# A minibinder for a Parcubacteria DUF4258 protein

The starting design was a helical minibinder of 93 residues, set against a DUF4258 domain-containing protein from the Parcubacteria group. All structures and outcomes described here were computed, so they are plausible predictions that no experiment has checked.

Target sequence: MAEDLPIIFSRHALLKLEHRNLTKEMVVAVITKPSYLILAGDKFHAYRRLGKLYLKVIFVRTTNVIIVLTQHFVKKVP

Starting binder: MDIKELWNSMSNDEKLVLIILLEQYFGSFEETIEILKKLMSPEEAKELEGMKNFDESFEKWMEKSDKSPSGELSSKKIEKLIDKAIEYYKKQQ

Predicted starting complex, target first:
């Protein structure tokens, strides 16, 4: 990815960052360097391993922007 | 294409993206929903009411769309409806 699209966060994703003690930087790391990337509907489910857990990020990529919908830790990739 | 027809042709993921982008433009989720309700029929307005209330409704919309067949998300369709919503808003000022 020589060009990065701007990443914006939905209001829902911002609230969940706060509730789950996550940072935007952690989410961006998942989007840019995922361990696993799965398409479900038109949304990407990205997983990045962090020790025993994965940080899962759900996002949409449009022509002009990446939109983060939500994020949380999970134990397994589907 | 009529705004109602455009909305009804959009997937749930396209509708979610549209709402998020309009919220960025108008600065308010509530204002976004109110503008869209004025552009639509009672049936579409009812669908928007389901999205009005909070994060729980947002999550239900995302989960529903996860099970849909993968389609090509159309940025052009989304941007066209955004342009129509902004045009309507300016005419009502």
């Amino acid at each position: 990815m020589a060009e990065d699209l701007p990443i914006i966060f939905s209001r829902h994703a911002l609230l969940k960052l706060e509730h789950r003690n996550l940072t935007k930087e952690m989410v961006v790391a998942v989007i840019t360097k995922p361990s696993y990337l799965i398409l479900a509907g038109d949304k990407f489910h990205a997983y990045r391993r962090l020790g025993k857990l994965y940080l899962k990020v759900i996002f949409v990529r449009t022509t002009n922007v990446i939109i983060v919908l939500t994020q949380h830790f999970v134990k397994k990739v589907p | 294409m009529d705004i109602k027809e455009l909305w009804n042709s959009m997937s749930n993921d396209e509708k979610l993206v549209l709402i998020i982008l309009l919220e960025q433009y108008f600065g308010s989720f509530e204002e976004t929903i109110e503008i869209l309700k004025k552009l639509m029929s009672p049936e579409e307005a009812k669908e928007l009411e389901g999205m009005k209330n909070f994060d729980e409704s947002f999550e239900k919309w995302m989960e529903k769309s996860d099970k849909s067949p993968s389609g090509e998300l159309s940025s052009k369709k989304i941007e066209k409806l955004i342009d129509k919503a902004i045009e309507y808003y300016k005419k009502q000022q």

The binder's second helix laid Val17, Ile20 and Leu21 over a nonpolar patch on the target's strands, centered on Ile67. On the same helix, Glu23 paired with target Arg11, while Asp13 paired with target Lys43 but also lay near the negatively charged Asp42. From the fifth helix, Phe58 and Met62 rested on target Leu69. The following loop ran past target Gly41 and Asp42, and the sixth helix hydrogen-bonded to target Thr63 and Asn64.

Each round made substitutions in the binder and was compared with the incumbent, the best design up to that point.

## Round 1

Changing serine 11 to threonine, phenylalanine 58 to tyrosine and serine 75 to asparagine lowered predicted affinity. Tyr58 kept the ring's packing on target His12 and Leu69 and added hydrogen bonds to Ser10 and the Leu69 backbone. Asn75 held target Thr63 but no longer bonded to its backbone, and Thr11 stayed marginal. Elsewhere, binder Ser65 and Asp66 let go of target Lys43, which may have outweighed the gains. The starting design remained the incumbent.

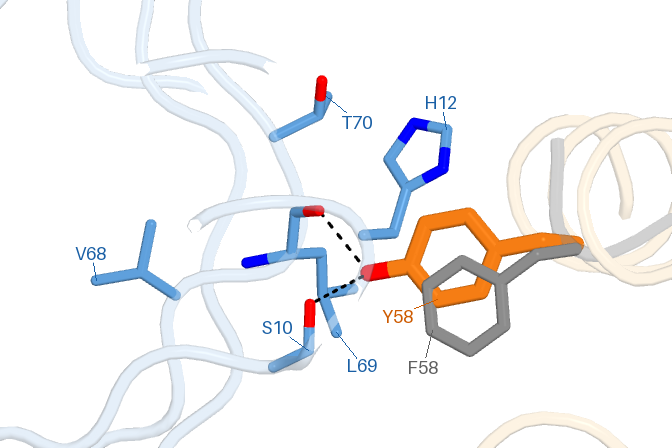
Phenylalanine 58 to tyrosine near target Ser10, His12 and Leu69, with the old side chain gray, the new one orange and target residues blue. Each close-up shows one of several predicted models, with close polar atoms joined by dashes; the description keeps to bonds found in a majority of the models.

## Round 2

With serine 70 to proline, glycine 71 to serine and glutamate 79 to arginine, predicted affinity was far lower. The original residues had hydrogen-bonded to target Gly41, Asp42 and Asn64, respectively, and the variant could not be placed reliably. Adding proline and removing glycine both restrict a backbone, so the loop may have lost a shape it needed, though the charge reversal at 79 could also have contributed.

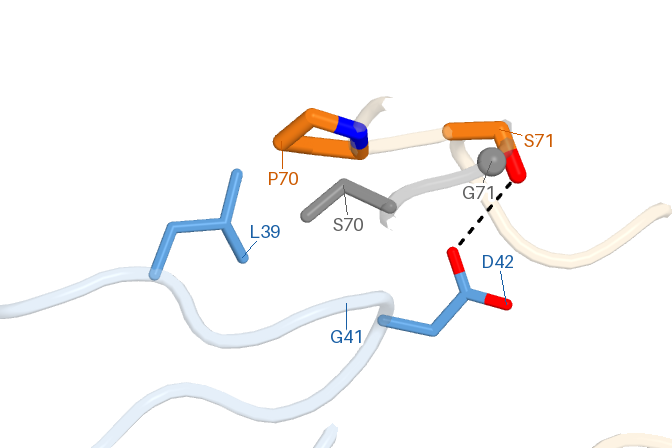
Serine 70 to proline and glycine 71 to serine, with target Leu39, Gly41 and Asp42.

## Round 3

Phenylalanine 54 to serine, made alone, gave higher predicted affinity. Neither side chain at this loop position made lasting contact with the target, and the only gain was a hydrogen bond from the backbone of binder Leu73 to target Asp42. The effect was presumably indirect, perhaps through how the adjoining fifth helix settled. Ser54 was carried forward.

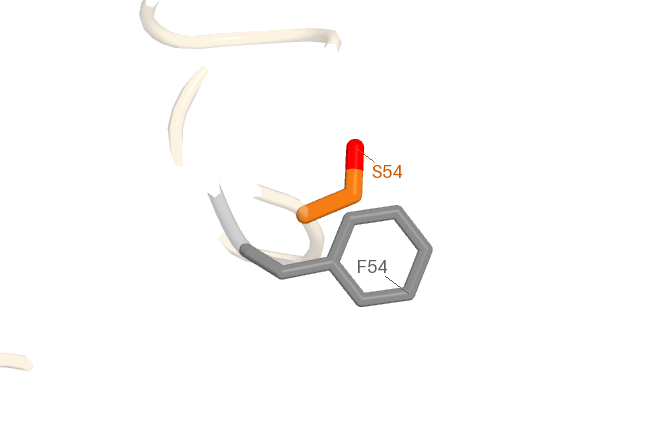
Phenylalanine 54 to serine, with no target residue near enough to draw.

## Round 4

Aspartate 13 to threonine, phenylalanine 58 to tyrosine and serine 75 to asparagine together produced much higher predicted affinity. Thr13 gave up the salt bridge to target Lys43, but still packed there and hydrogen-bonded to Asp42 without bringing a like charge near it. Tyr58 again bonded to target Ser10 and the Leu69 backbone, while Asn75 packed on target Thr62 and Thr63 and hydrogen-bonded to the latter.

Because the same tyrosine and asparagine had appeared in round 1, relief of repulsion at position 13 was an attractive explanation. However, the rounds also differed at positions 11 and 54, so the credit could not be assigned. All three substitutions entered the incumbent.

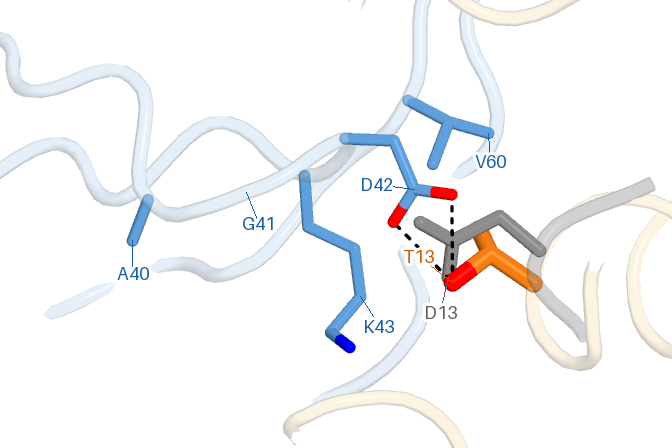
Aspartate 13 to threonine beside target Asp42 and Lys43.

## Round 5

Predicted affinity was lower after phenylalanine 26 to isoleucine, methionine 62 to leucine, proline 69 to alanine and serine 70 to threonine. Leu62 kept target Leu69 and picked up Thr70, but left Lys43 and Ile58. In the binder's loop, Ala69 reached target Asp42 while position 70 lost its faint contact with Gly41. Position 26 stayed off the interface. Binder Tyr58 also lost its bond to target Ser10, and Asn75 its packing, suggesting a looser fit overall. None of the changes was kept.

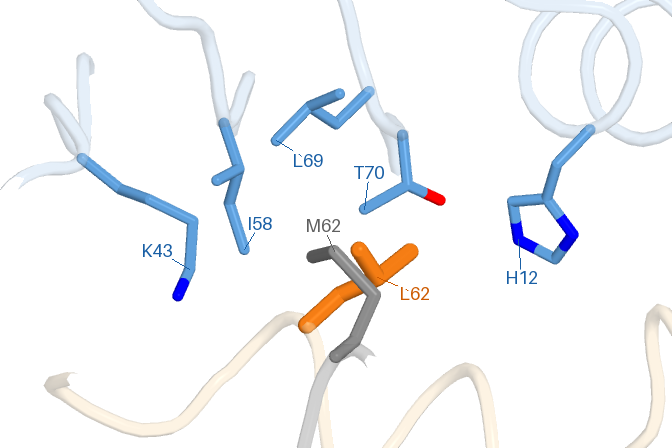
Methionine 62 to leucine among target Lys43, Ile58, Leu69 and Thr70.

## Round 6

The combination of serine 11 to aspartate, phenylalanine 29 to asparagine, methionine 51 to leucine and tyrosine 58 to tryptophan left predicted affinity far lower. Asp11 replaced a hydrogen bond to target Asp42 with a like-charge approach. Trp58 still lay on target His12 but made none of the tyrosine's hydrogen bonds. Asn29 stayed against target Arg11, which nevertheless lost its bond to the backbone at binder position 51 and its salt bridge with Glu23. Any of these changes could have hurt, and the incumbent stood.

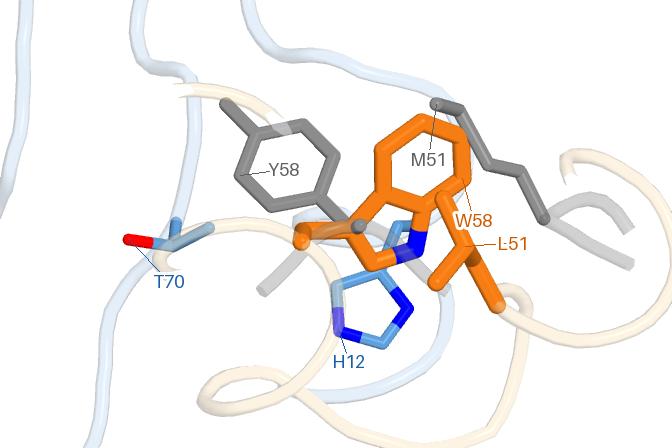
Tyrosine 58 to tryptophan and methionine 51 to leucine with target His12 and Thr70, the old binder laid onto the new pose.

## Round 7

On its own, lysine 52 to glutamine made predicted affinity much lower. Lys52, in the fourth helix, had only grazed target Arg11, and Gln52 had no persistent contact. Binder Thr13 stopped packing on target Lys43, while Leu16 gained target Leu69. These small shifts did not explain so large a drop. The lysine was retained.

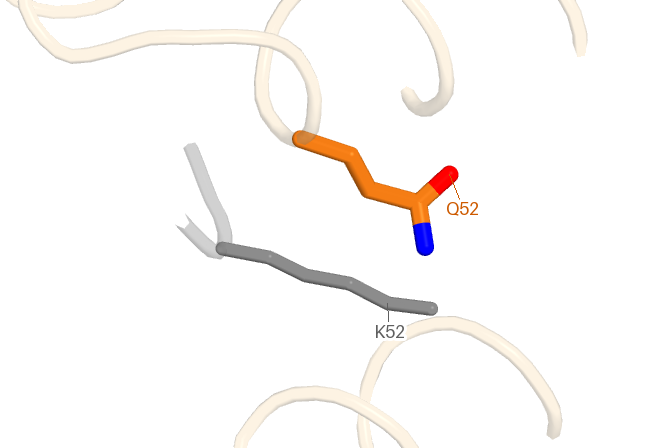
Lysine 52 to glutamine, the old binder laid onto the new pose, with no target residue in drawing range.

## Round 8

Valine 17 to alanine, aspartate 55 to tryptophan, glutamate 59 to phenylalanine and leucine 73 to serine yielded far lower predicted affinity. The binder adopted a different pose. Ala17 no longer covered target Val60 and Ile67, and Ser73 lost the leucine's packing on Asp42 and Val60. Neither new aromatic residue engaged target His12 as the acids had, and the salt bridge from position 55 to target Lys16 disappeared. Trimming nonpolar contacts while adding bulk at a polar site probably undid the fit, and the variant was dropped.

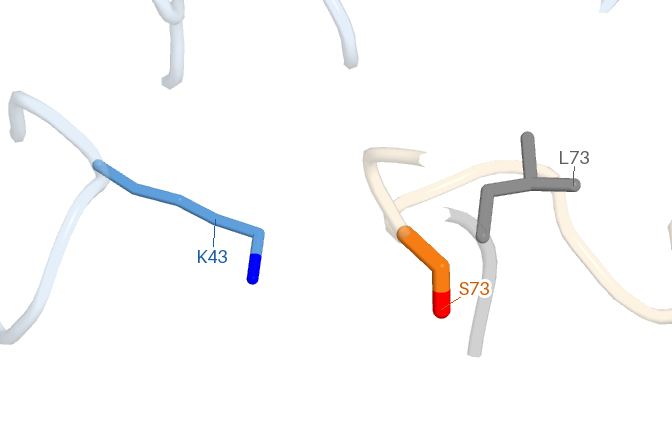
Leucine 73 to serine with target Lys43, the old binder laid onto the new pose.

## Round 9

Predicted affinity was higher with valine 17 to isoleucine, leucine 18 to isoleucine, glutamine 24 to asparagine and lysine 80 to serine. Ile17 kept target Val60 and Ile67 and, with its extra carbon, reached Thr62. Asn24 packed on target Ile8 as glutamine had, and positions 18 and 80 made no stable contact. The binder's loop also engaged, with Pro69 on target Gly41 and the Ser70 backbone bonded to Asp42, although Ser11 lost its bond to Asp42 and Leu73 left Val60. Fuller coverage by Ile17 was a plausible cause, but was not tested alone. All four substitutions were carried forward.

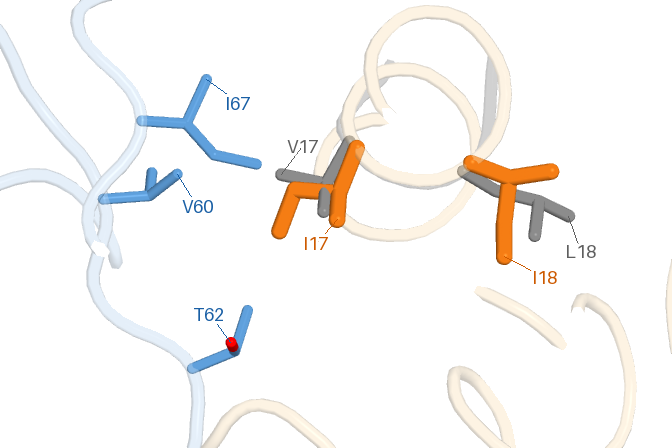
Valine 17 to isoleucine and leucine 18 to isoleucine, with target Val60, Thr62 and Ile67.

## Round 10

Substituting serine 11 to asparagine, isoleucine 19 to leucine, serine 70 to threonine and serine 80 to lysine brought much lower predicted affinity. Asn11 gained a hydrogen bond to target Asp42, but binder Thr70 lost the backbone bond and most of the packing there, and Pro69 came off target Gly41. Positions 19 and 80 remained outside the interface. As in round 5, a branched residue at 70 may have suited the loop poorly. The incumbent was unchanged.

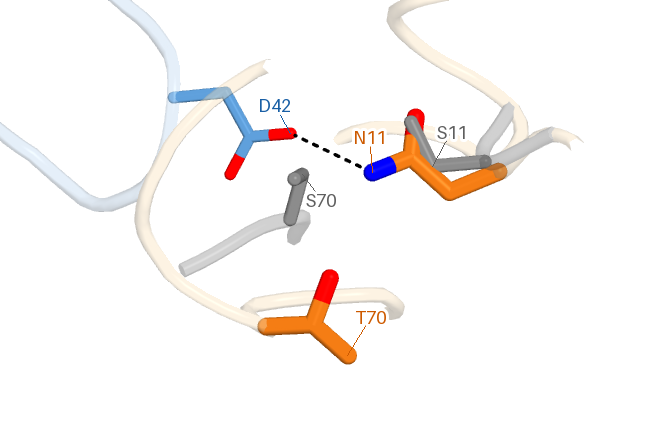
Serine 70 to threonine and serine 11 to asparagine around target Asp42.

## Round 11

Leucine 16 to lysine, leucine 21 to alanine, serine 70 to glycine and isoleucine 78 to aspartate sent predicted affinity far lower. No dependable pose emerged. Leu21 had packed on target Ile67 and Ser70 had held Asp42, whereas Leu16 and Ile78 had only brushed the target. Placing charges at those two nonpolar positions may have disturbed the binder's own fold as well as its interface.

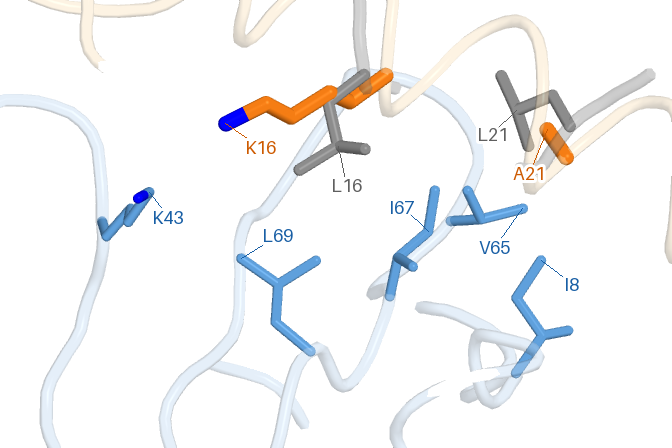
Leucine 21 to alanine and leucine 16 to lysine, with target Ile8, Ile67 and Leu69.

## Round 12

After isoleucine 17 to glutamine, isoleucine 20 to threonine and glutamate 23 to tyrosine, predicted affinity was much lower. Again the binding arrangement was too uncertain to read. Both isoleucines had covered target Ile67, and Glu23 had formed a salt bridge with Arg11. Polar replacements would be expected to suit that patch badly, and tyrosine could not supply the charge. The incumbent stayed.

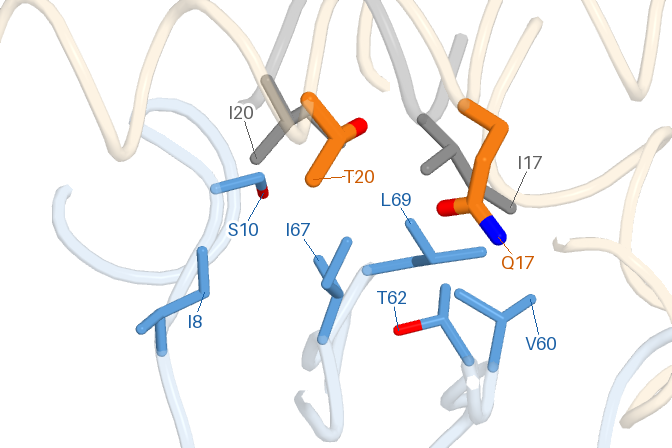
Isoleucine 20 to threonine and isoleucine 17 to glutamine near target Ser10, Val60 and Ile67, the variant laid onto the earlier design's pose.

## Round 13

The variant with lysine 52 to isoleucine, isoleucine 78 to methionine and glutamate 79 to glutamine had far lower predicted affinity. None of the new residues held the target, and the bond from position 79 to target Asn64 was gone. The pose shifted, bringing binder Glu59 to target Arg20 and Thr70 while separating Thr13 from target Asp42 and Asn24 from target Ile8. Given round 7, losing Lys52 might have been enough. The variant was set aside.

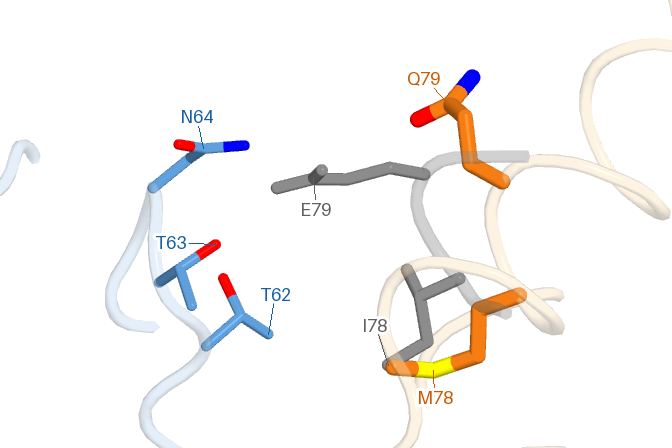
Glutamate 79 to glutamine and isoleucine 78 to methionine, with target Thr62, Thr63 and Asn64.

## Round 14

Methionine 62 to leucine, this time alone, left predicted affinity about the same. Leucine packed on target Lys43 and Leu69 just as methionine had, and binder Leu73 regained target Val60. Either nonpolar side chain seemed adequate, which suggested that the companion substitutions mattered more in round 5, although the incumbent had changed since then. Met62 was kept.

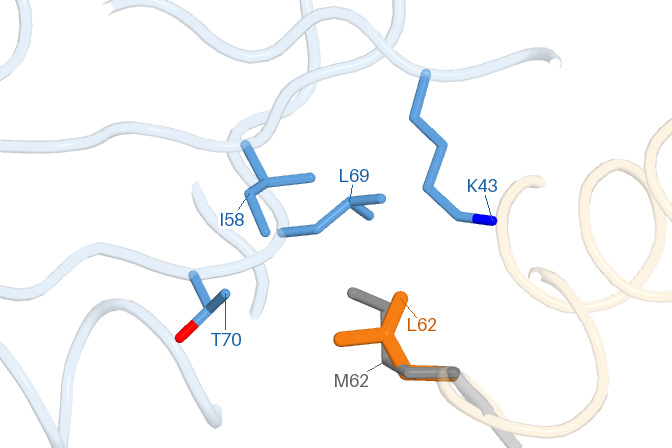
Methionine 62 to leucine near target Lys43 and Leu69.

## Round 15

Predicted affinity was essentially unchanged by asparagine 75 to histidine. His75 packed on target Thr62 but gave up the packing and hydrogen bonds to Thr63, and binder Glu79 lost its bond to target Asn64. These bonds to a target loop apparently added little, perhaps because water could replace them. Asn75 stayed.

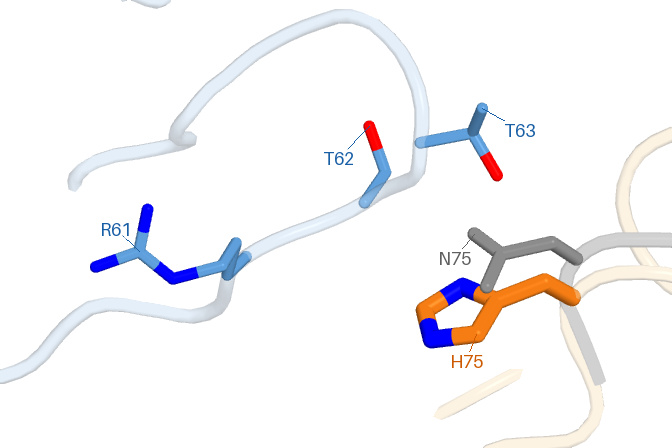
Asparagine 75 to histidine beside target Thr62 and Thr63.

## Round 16

Asparagine 53 to aspartate made no appreciable difference to predicted affinity. Neither residue kept contact with the target, so the added charge in the fourth helix had no evident partner. The incumbent retained Asn53.

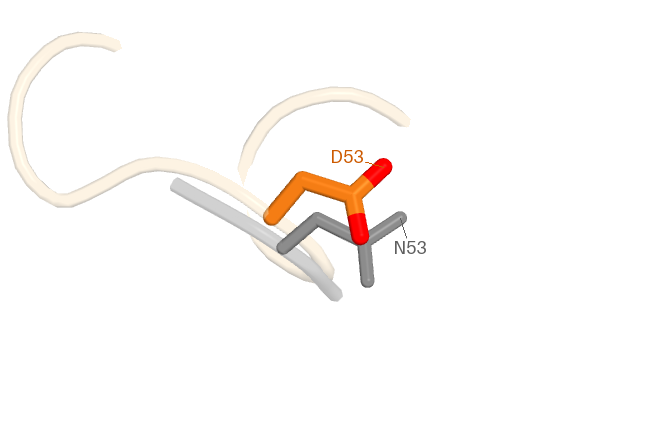
Asparagine 53 to aspartate, with no target residue close enough to show.

## Round 17

With methionine 51 to phenylalanine, predicted affinity held roughly steady. The backbone hydrogen bond to target Arg11 disappeared and the ring made no contact in its place, so that bond appeared dispensable. Met51 remained.

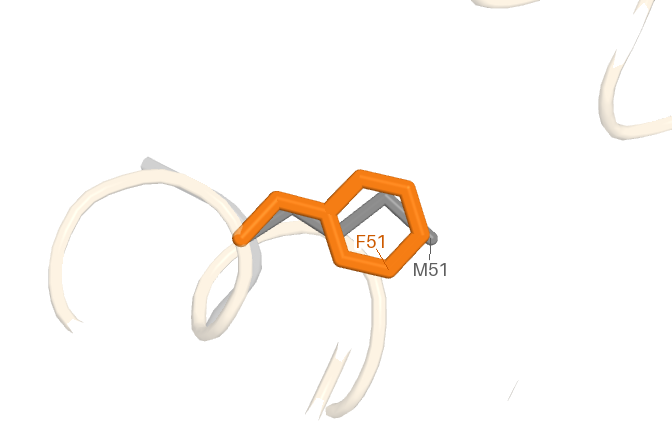
Methionine 51 to phenylalanine, with no target residue nearby to draw.

## The resulting design

The best design came from round 9, with a confidently modelled interface and far higher predicted affinity than the start. It carried Thr13, Ile17, Ile18, Asn24, Ser54, Tyr58, Asn75 and Ser80.

Final binder: MDIKELWNSMSNTEKLIIIILLENYFGSFEETIEILKKLMSPEEAKELEGMKNSDESYEKWMEKSDKSPSGELSNKKIESLIDKAIEYYKKQQ

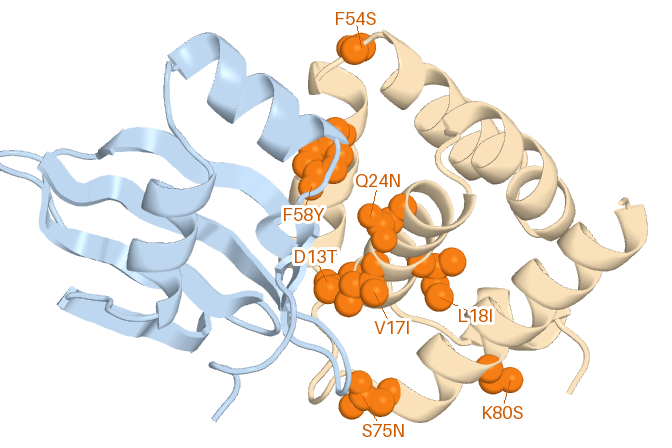
The final complex, with the target pale blue, the binder pale orange and side chains that differ from the start as orange spheres.

## What the target wants

The predictions favored substantial nonpolar side chains at binder positions 17, 20 and 21, covering target Ile67 and its neighbors, with methionine or leucine at 62 against target Leu69. Around that center, they favored tyrosine at 58 to pack on target His12 and bond to Ser10 and the Leu69 backbone, and acids at 23, 55 and 66 opposite target Arg11, Lys16 and Lys43. Beside target Asp42, the best design used a neutral threonine at 13 and a loop holding Pro69, Ser70, Gly71 and Leu73. Most of these preferences came from grouped substitutions, so their individual weights remained uncertain.

Single substitutions favored serine over phenylalanine at 54 and lysine over glutamine at 52, for reasons the contacts left unclear, and showed some latitude at 51, 53 and 75. The predictions argued against acids facing target Asp42, small or polar residues over the Ile67 patch, bulky replacements for the binder's acids beside target His12, and reshaping the binder's loop at Ser70.